Student: The target is 6-carboxy-5,6,7,8-tetrahydropterin synthase from the PVC group, with this sequence: MSKRRGKAVYELGVKSRFSAAHSLRDYAGKCASLHGHNWEVEVFVRGERLDRAGMVVDFGDLKQRVRAALSRFDHCDLRQLDEFRNENPTSENLARAVYMALKKEMPRGRFRLSRVVVRETPDSSAAYSEGE

The starting design is a 94-residue minibinder: QRFRASPAGRRAVNEVEAELRRAMGRGRETANLIIFLFRSDAERYGMTAEDLVELMRRFLEAVRASGSTDFMALFQRFHRENPRMIELRRLGEQ

This is the structural model for those sequences.
């Protein structure tokens, strides 16, 4: 049985990036050795109401929150982060880690974090979202 | 990937990269990562070859002055705190 949401929502997206190295533990493929990537991140938020200026959130404010959340991943070896002590820094696990960091930077109320997409290369992406 | 430089600029970048690898000794994997990060910043912030060479030389000075072999920690501190690095990022964000 499918349920249909009866009201419209706005979805806003911003892009950001960081540079970091990773390697995969216990893996014999190409990603087993340490190497760097320029990661692209897309962050999506949703809201149902606009403010007096007609916005769900100011894009400048959203970009600043995203930059703050990404700072811990930037210019480091991802394997050295606590988030990856017991998990390989795969694109999937990175997407989740970024989502959790962003969740801490999002105010409660008018909008909520919807999903995060990370791109190790332009051709490949992993996304993470949580249910409602 | 798209770092534009004259032939002379490319040679100067290559020379300072070689100096960085020598200064970090047997930490070649870490040196290669740090060089990648410098080049990534140059592309991101629109730095010239001269800017990149200057930054790498300033970091080389920090490496030589330090008693530490934790080169990634030194680089992270440099990236965060070095006044010229901060200035060049700010200019590139305009």
């Amino acid at each position: 049985m499918s349920k249909r949401r009866g009201k419209a929502v706005y979805e806003l997206g911003v892009k950001s990036r960081f540079s970091a190295a990773h390697s995969l533990r216990d893996y014999a493929g190409k990603c087993a050795s340490l190497h760097g990537h320029n990661w692209e991140v897309e962050v999506f938020v949703r809201g149902e109401r606009l403010d007096r200026a007609g916005m769900v959130v100011d894009f400048g404010d959203l970009k600043q929150r995203v930059r703050a959340a990404l700072s811990r991943f930037d210019h480091c070896d991802l394997r050295q982060l606590d988030e990856f002590r017991n998990e390989n820094p795969t694109s999937e696990n990175l997407a989740r880690a970024v989502y959790m960091a962003l969740k801490k930077e999002m105010p409660r109320g008018r909008f909520r974090l919807s999903r995060v997409v990370v791109r190790e290369t332009p051709d490949s992406s992993a996304a993470y979202s949580e249910g409602e | 990937q798209r770092f534009r430089a004259s032939p002379a600029g490319r040679r100067a970048v290559n020379e300072v990269e070689a100096e960085l690898r020598r200064a970090m000794g047997r930490g070649r994997e870490t040196a290669n990562l740090i060089i990648f990060l410098f080049r990534s910043d140059a592309e991101r912030y629109g730095m010239t070859a001269e800017d990149l060479v200057e930054l790498m030389r300033r970091f080389l000075e920090a490496v030589r002055a330090s008693g530490s072999t934790d080169f990634m920690a030194l680089f992270q501190r440099f990236h965060r705190e070095n006044p010229r690095m901060i200035e060049l990022r700010r200019l590139g964000e305009q």

How does it sit on the target?

Tutor: Its second helix lies across the site. Binder Glu29 and Leu33 meet target Leu34, Phe36 covers target Gly36 and His37, and Ser40 hydrogen-bonds to target Asn38. Binder Leu37 and Asp41 gather around target His75, along with Phe75, Gln76 and His79 from the fourth helix. All the structures and binding changes we discuss are computed, not measured.

Student: The first step changes binder leucine 33 to valine. The leucine rests against target Ala21 and Leu34. Would that be a step backward?

Tutor: No, a predicted step forward, so this becomes the reference, the best design so far and the one we build on. Val33 keeps both contacts and adds target His35, while binder Glu93 gains a salt bridge to target Arg67. The shorter side chain may let the helix settle closer.

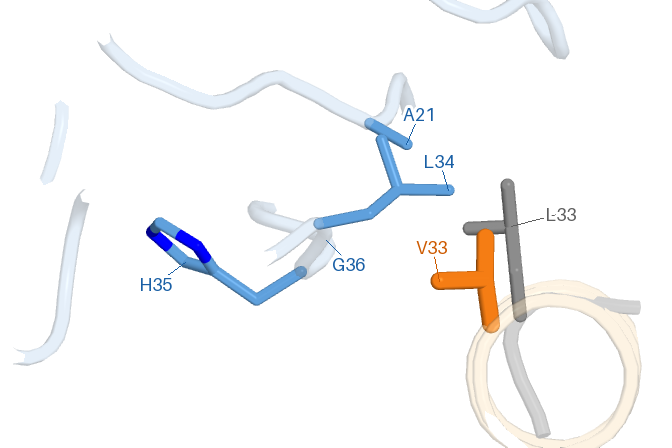
Binder leucine 33 to valine, with the old side chain gray, the new one orange, and target Ala21, Leu34, His35 and Gly36 blue. The close-ups each come from a single predicted structure, whose polar contacts are dashed; the discussion ignores those that don't recur across predictions.

Student: Binder Leu37 touches target Ser19 and His75. Does changing leucine 37 to asparagine make it bind better?

Tutor: No, it is predicted to bind far worse, and leucine stays. The variant cannot be placed reliably on the target, so its contacts are unknown. A small polar amide is probably a poor substitute for hydrophobic packing here.

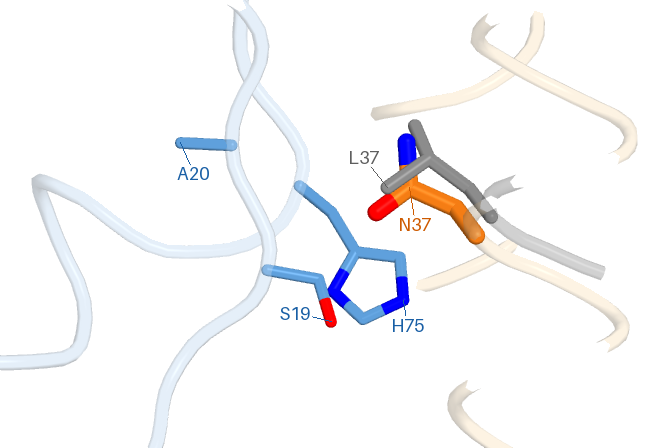
Binder leucine 37 to asparagine, beside target Ser19, Ala20 and His75.

Student: In the reference, binder Phe36 lies over target Gly36, His37 and Asn38. Is phenylalanine 36 to threonine enhancing, neutral or detrimental?

Tutor: Neutral, by prediction, and the change is not kept. The pose shifts, with Thr36 against target His35. Binder Val33 trades target Ala21 and His35 for Asp77, and binder Leu37 leaves target Ser19. Binder Glu29 forms a salt bridge with target Arg79 but also nears the like-charged Asp77. The rearrangement may compensate for the missing ring.

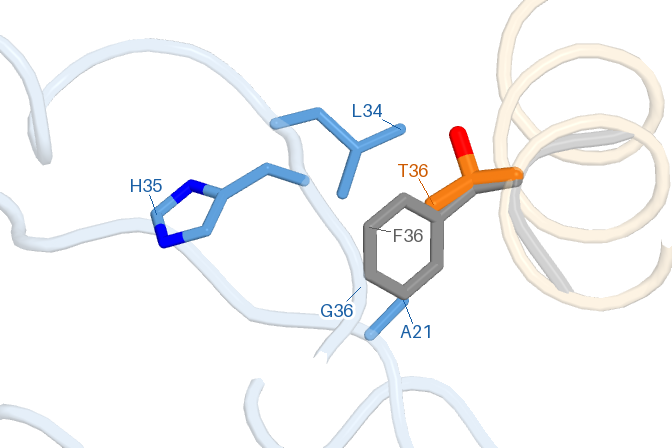
Binder phenylalanine 36 to threonine, with the old binder laid onto the new pose near target Ala21, Leu34, His35 and Gly36.

Student: Binder Arg11, in the first helix, has no lasting contact with the target. Does arginine 11 to alanine compromise binding?

Tutor: No, it is expected to match the reference, which stays as it is. Ala11 makes no lasting contact either. The salt bridge from binder Glu93 to target Arg67 disappears, suggesting that it contributes little.

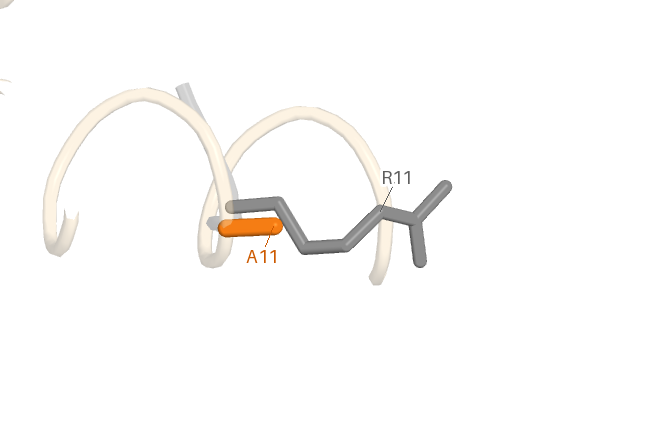
Binder arginine 11 to alanine, with no target residue near enough to draw.

Student: Binder Arg44, on the second helix, leans against target Arg17, another positive charge. Where does arginine 44 to tryptophan land relative to the reference?

Tutor: Above it in the predictions, and we carry it forward. Trp44 still lies against target Arg17, but without the repulsion. Its broad aromatic face probably also suits arginine's flat, positively charged tip.

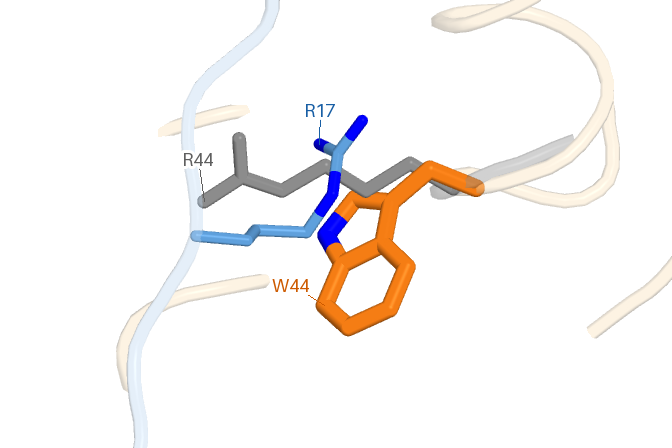
Binder arginine 44 to tryptophan, next to target Arg17.

Student: Binder Gln76 hydrogen-bonds to the backbone of target His75 and touches target Cys76. Would glutamine 76 to tyrosine be a step backward?

Tutor: No, the prediction is more like standing still, so glutamine remains. Tyr76 keeps the Cys76 contact but loses the hydrogen bond. Elsewhere, binder Leu37 reaches target Ala20, binder Met72 meets target Asp77, and binder Arg80 hydrogen-bonds to the backbone of target Ser71. These gains may offset the loss.

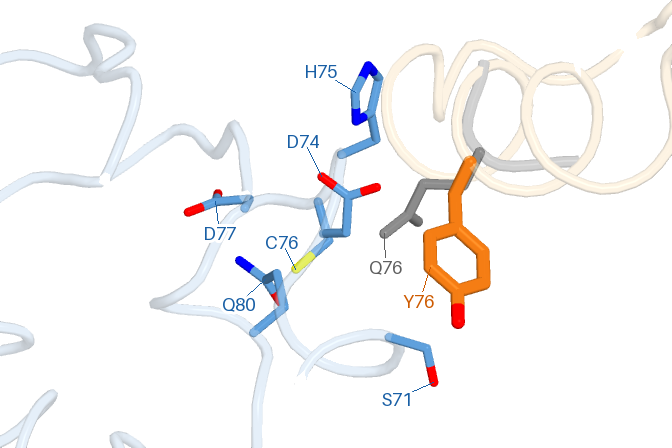
Binder glutamine 76 to tyrosine, among target Ser71, Asp74, His75, Cys76, Asp77 and Gln80.

Student: Back to the binder ring covering target Gly36, His37 and Asn38. Does phenylalanine 36 to tyrosine improve binding?

Tutor: No, predicted binding is worse, and we keep phenylalanine. Tyr36 holds on to target Gly36 and His37 but loses Asn38. The added hydroxyl finds no hydrogen-bond partner on the target and may nudge the ring out of place.

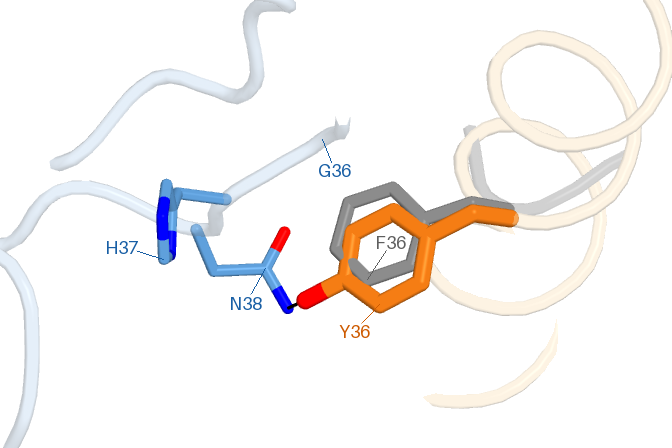
Binder phenylalanine 36 to tyrosine, against target Gly36, His37 and Asn38.

Student: How would you classify binder leucine 37 to phenylalanine, where the leucine meets target Ser19 and His75: enhancing, neutral or detrimental?

Tutor: Enhancing for computed affinity, and it becomes the reference. Phe37 retains those contacts and adds target Ala20 and Cys76. The larger, flat hydrophobic group seems to fill the space between the target's strand and loop more completely.

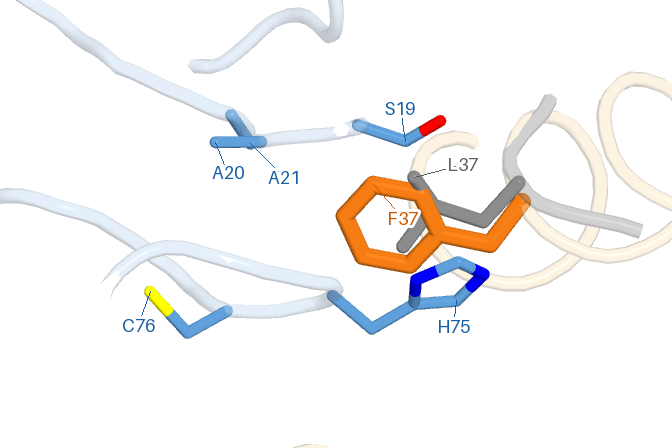
Binder leucine 37 to phenylalanine, among target Ser19, Ala20, Ala21, His75 and Cys76.

Student: Binder Met72, on the fourth helix, only grazes target His75, Cys76, Asp77 and Gln80. Does methionine 72 to valine compromise binding?

Tutor: Yes, it is predicted to, so methionine stays. Val72 brushes the same residues apart from Gln80. Such faint contacts hardly explain the result, though valine has less reach and its branching is generally less comfortable in a helix.

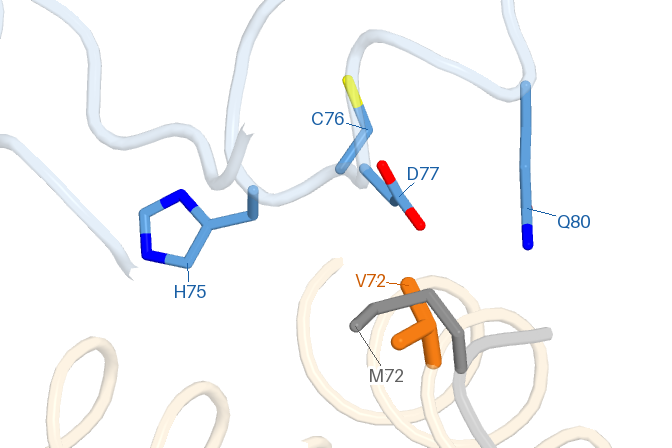
Binder methionine 72 to valine, near target His75, Cys76, Asp77 and Gln80.

Student: Binder Phe37 now sits against target Ser19, Ala20, His75 and Cys76. Where does phenylalanine 37 to methionine land?

Tutor: Below the reference in modelled binding, so it is set aside. Met37 keeps target Ser19, Ala20 and His75, but exchanges Cys76 for Ala21. Although hydrophobic, a flexible chain probably fills this space less snugly than a rigid ring.

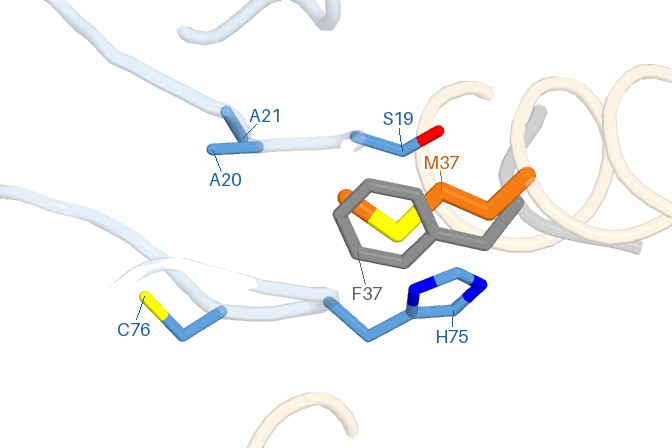
Binder phenylalanine 37 to methionine, with target Ser19, Ala20, Ala21, His75 and Cys76.

Student: And at that same spot, would binder phenylalanine 37 to tyrosine be a step backward?

Tutor: Yes, predicted binding worsens, and Phe37 stays. Tyr37 touches target Ser19, Ala20 and His75 and hydrogen-bonds to the backbones of Ala21 and Cys76, but no longer packs against Cys76. Those bonds may not repay the cost of stripping water from the hydroxyl and fitting it in.

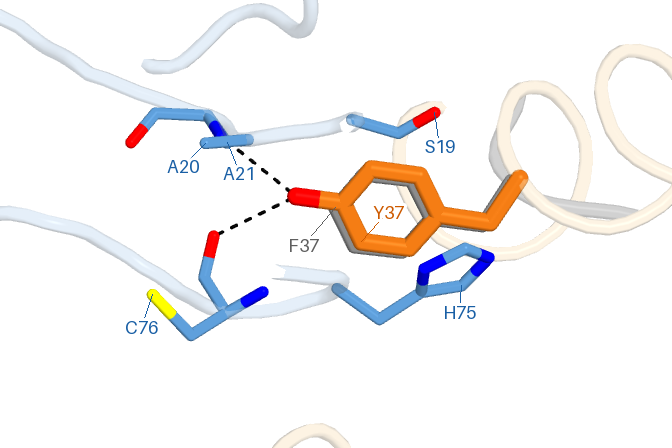
Binder phenylalanine 37 to tyrosine, beside target Ser19, Ala20, Ala21, His75 and Cys76.

Student: Take binder Met72 again, with its light touch on target His75, Cys76, Asp77 and Gln80. Does methionine 72 to tyrosine make it bind better?

Tutor: No, it is computed to bind far worse, and the reference holds. Yet Tyr72 presses against target Cys76, Asp77 and Gln80 and hydrogen-bonds to the Asp77 backbone. Meanwhile, binder Phe36 loses target Asn38. The bulky ring may disturb the binder's seating, though the contacts don't account for so large a drop.

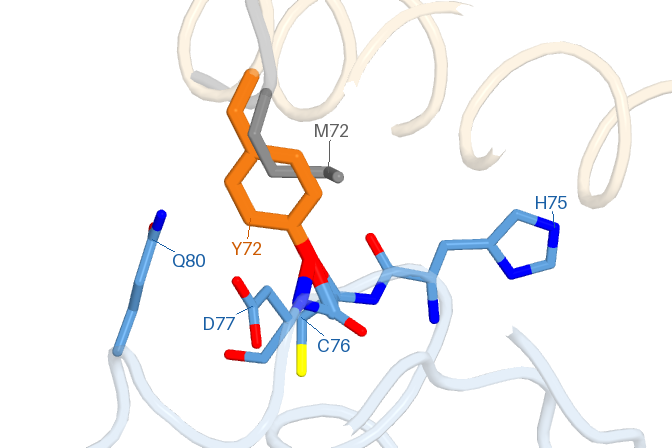
Binder methionine 72 to tyrosine, alongside target His75, Cys76, Asp77 and Gln80.

Student: Binder Trp44 rests on target Arg17. Is tryptophan 44 to glutamine enhancing, neutral or detrimental?

Tutor: Detrimental to predicted affinity, so tryptophan remains. Gln44 also touches target Arg17 and is also uncharged. That suggests tryptophan offers more than relief from repulsion, most likely through its large aromatic surface.

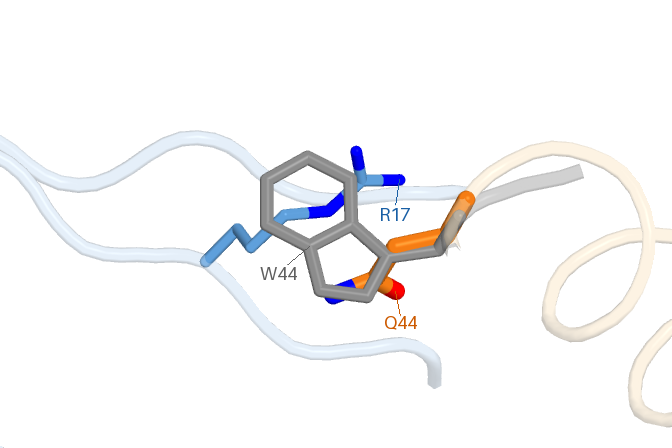
Binder tryptophan 44 to glutamine, beside target Arg17.

Student: What about binder methionine 72 to glutamate, where the methionine skims target Asp77 and its neighbours? Does that compromise binding?

Tutor: Yes, according to the prediction, and we retain methionine. Glu72 gives up those light contacts and puts a negative charge near target Asp77. Repulsion is a likely contributor.

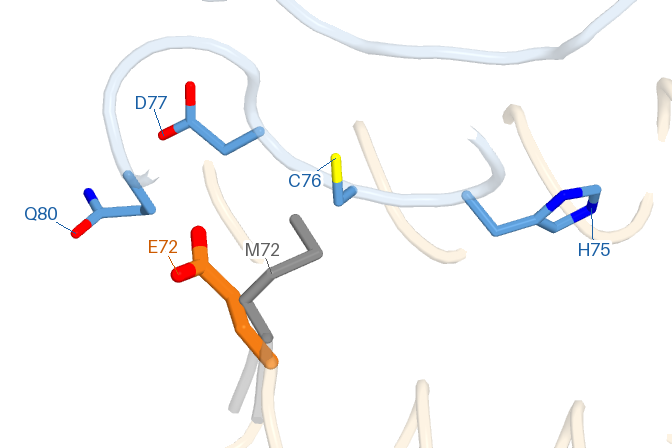
Binder methionine 72 to glutamate, with target His75, Cys76, Asp77 and Gln80.

Student: Binder Phe36 still covers target Gly36, His37 and Asn38. Where does phenylalanine 36 to glutamine land relative to the reference?

Tutor: Below it, as modelled, so the ring stays. Gln36 touches target Gly36 and hydrogen-bonds to its backbone, but loses His37 and Asn38. Binder Glu29 also loses its packing and hydrogen bond with target Leu34. Binder Phe37 gains target Gly36, binder Met72 gains target Cys76, and binder Gln76 moves its hydrogen bond from the backbone of target His75 to that of Asp74. Apparently these do not make up for the losses.

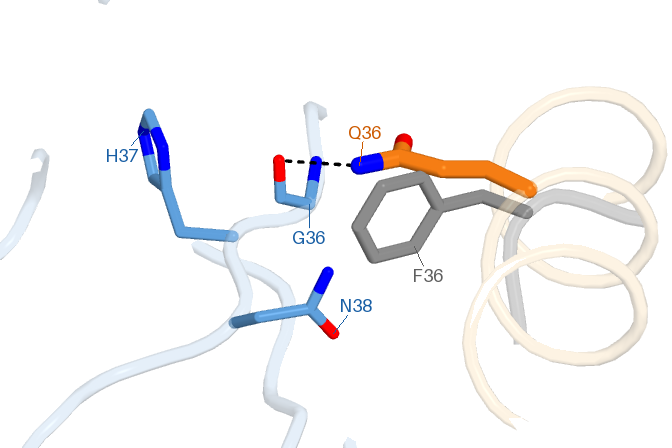
Binder phenylalanine 36 to glutamine, near target Gly36, His37 and Asn38.

Student: Binder His79 both touches and hydrogen-bonds to target His75. Would histidine 79 to glutamine be a step backward?

Tutor: Yes, binding is expected to worsen, and histidine is kept. Gln79 makes both kinds of contact too, so they leave the drop unexplained. Perhaps a rigid ring holds the geometry better than a flexible amide.

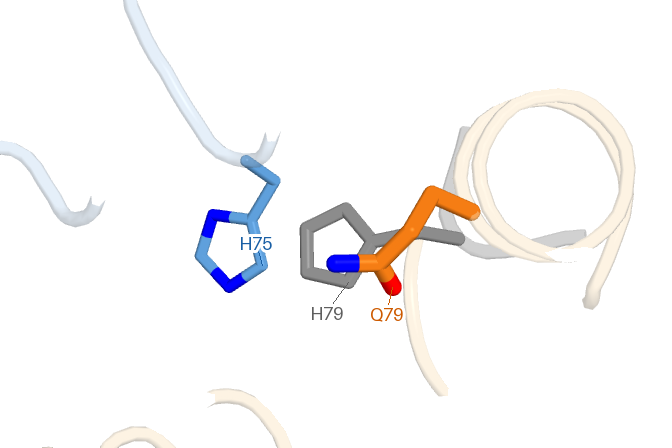
Binder histidine 79 to glutamine, next to target His75.

Student: Which design comes out best overall?

Tutor: The one combining leucine 33 to valine, arginine 44 to tryptophan and leucine 37 to phenylalanine. It is predicted to bind far better than the start, and its interface is modelled with confidence. Its sequence is: QRFRASPAGRRAVNEVEAELRRAMGRGRETANVIIFFFRSDAEWYGMTAEDLVELMRRFLEAVRASGSTDFMALFQRFHRENPRMIELRRLGEQ

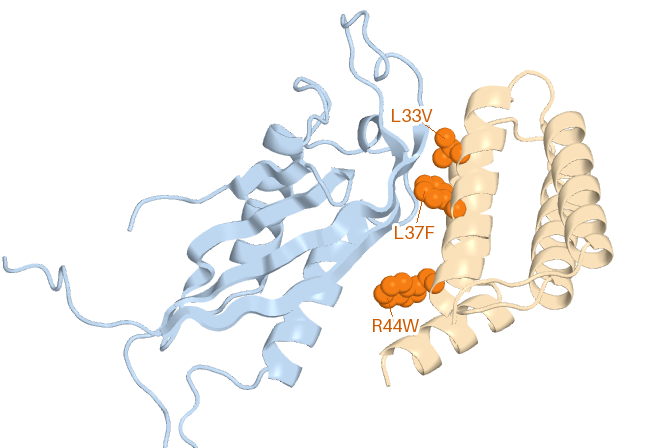
The whole final complex, with the target pale blue, the binder pale orange and the side chains that differ from the start as orange spheres.

Student: So what does this target want from a binder?

Tutor: The predictions favor a closely fitted, largely hydrophobic face on the binder's second helix. That means compact Val33 against target Ala21, Leu34 and His35, Phe37 between target Ser19 and His75, and aromatic Trp44 against target Arg17. At binder position 36, phenylalanine beats tyrosine and glutamine, while threonine matches it in a shifted pose.

On the binder's fourth helix, they favor histidine at 79 against target His75 and flexible, uncharged methionine at 72, while position 76 tolerates glutamine or tyrosine. Binder Glu29, Ser40 and Asp41 supply hydrogen bonds and Phe75 adds packing, though no step tests them directly.

They argue against placing like charges beside target Arg17 or Asp77, polar groups at binder position 37, and valine or a bulky tyrosine at 72. Here, an extra hydrogen bond seems a poor trade for a side chain that already fits.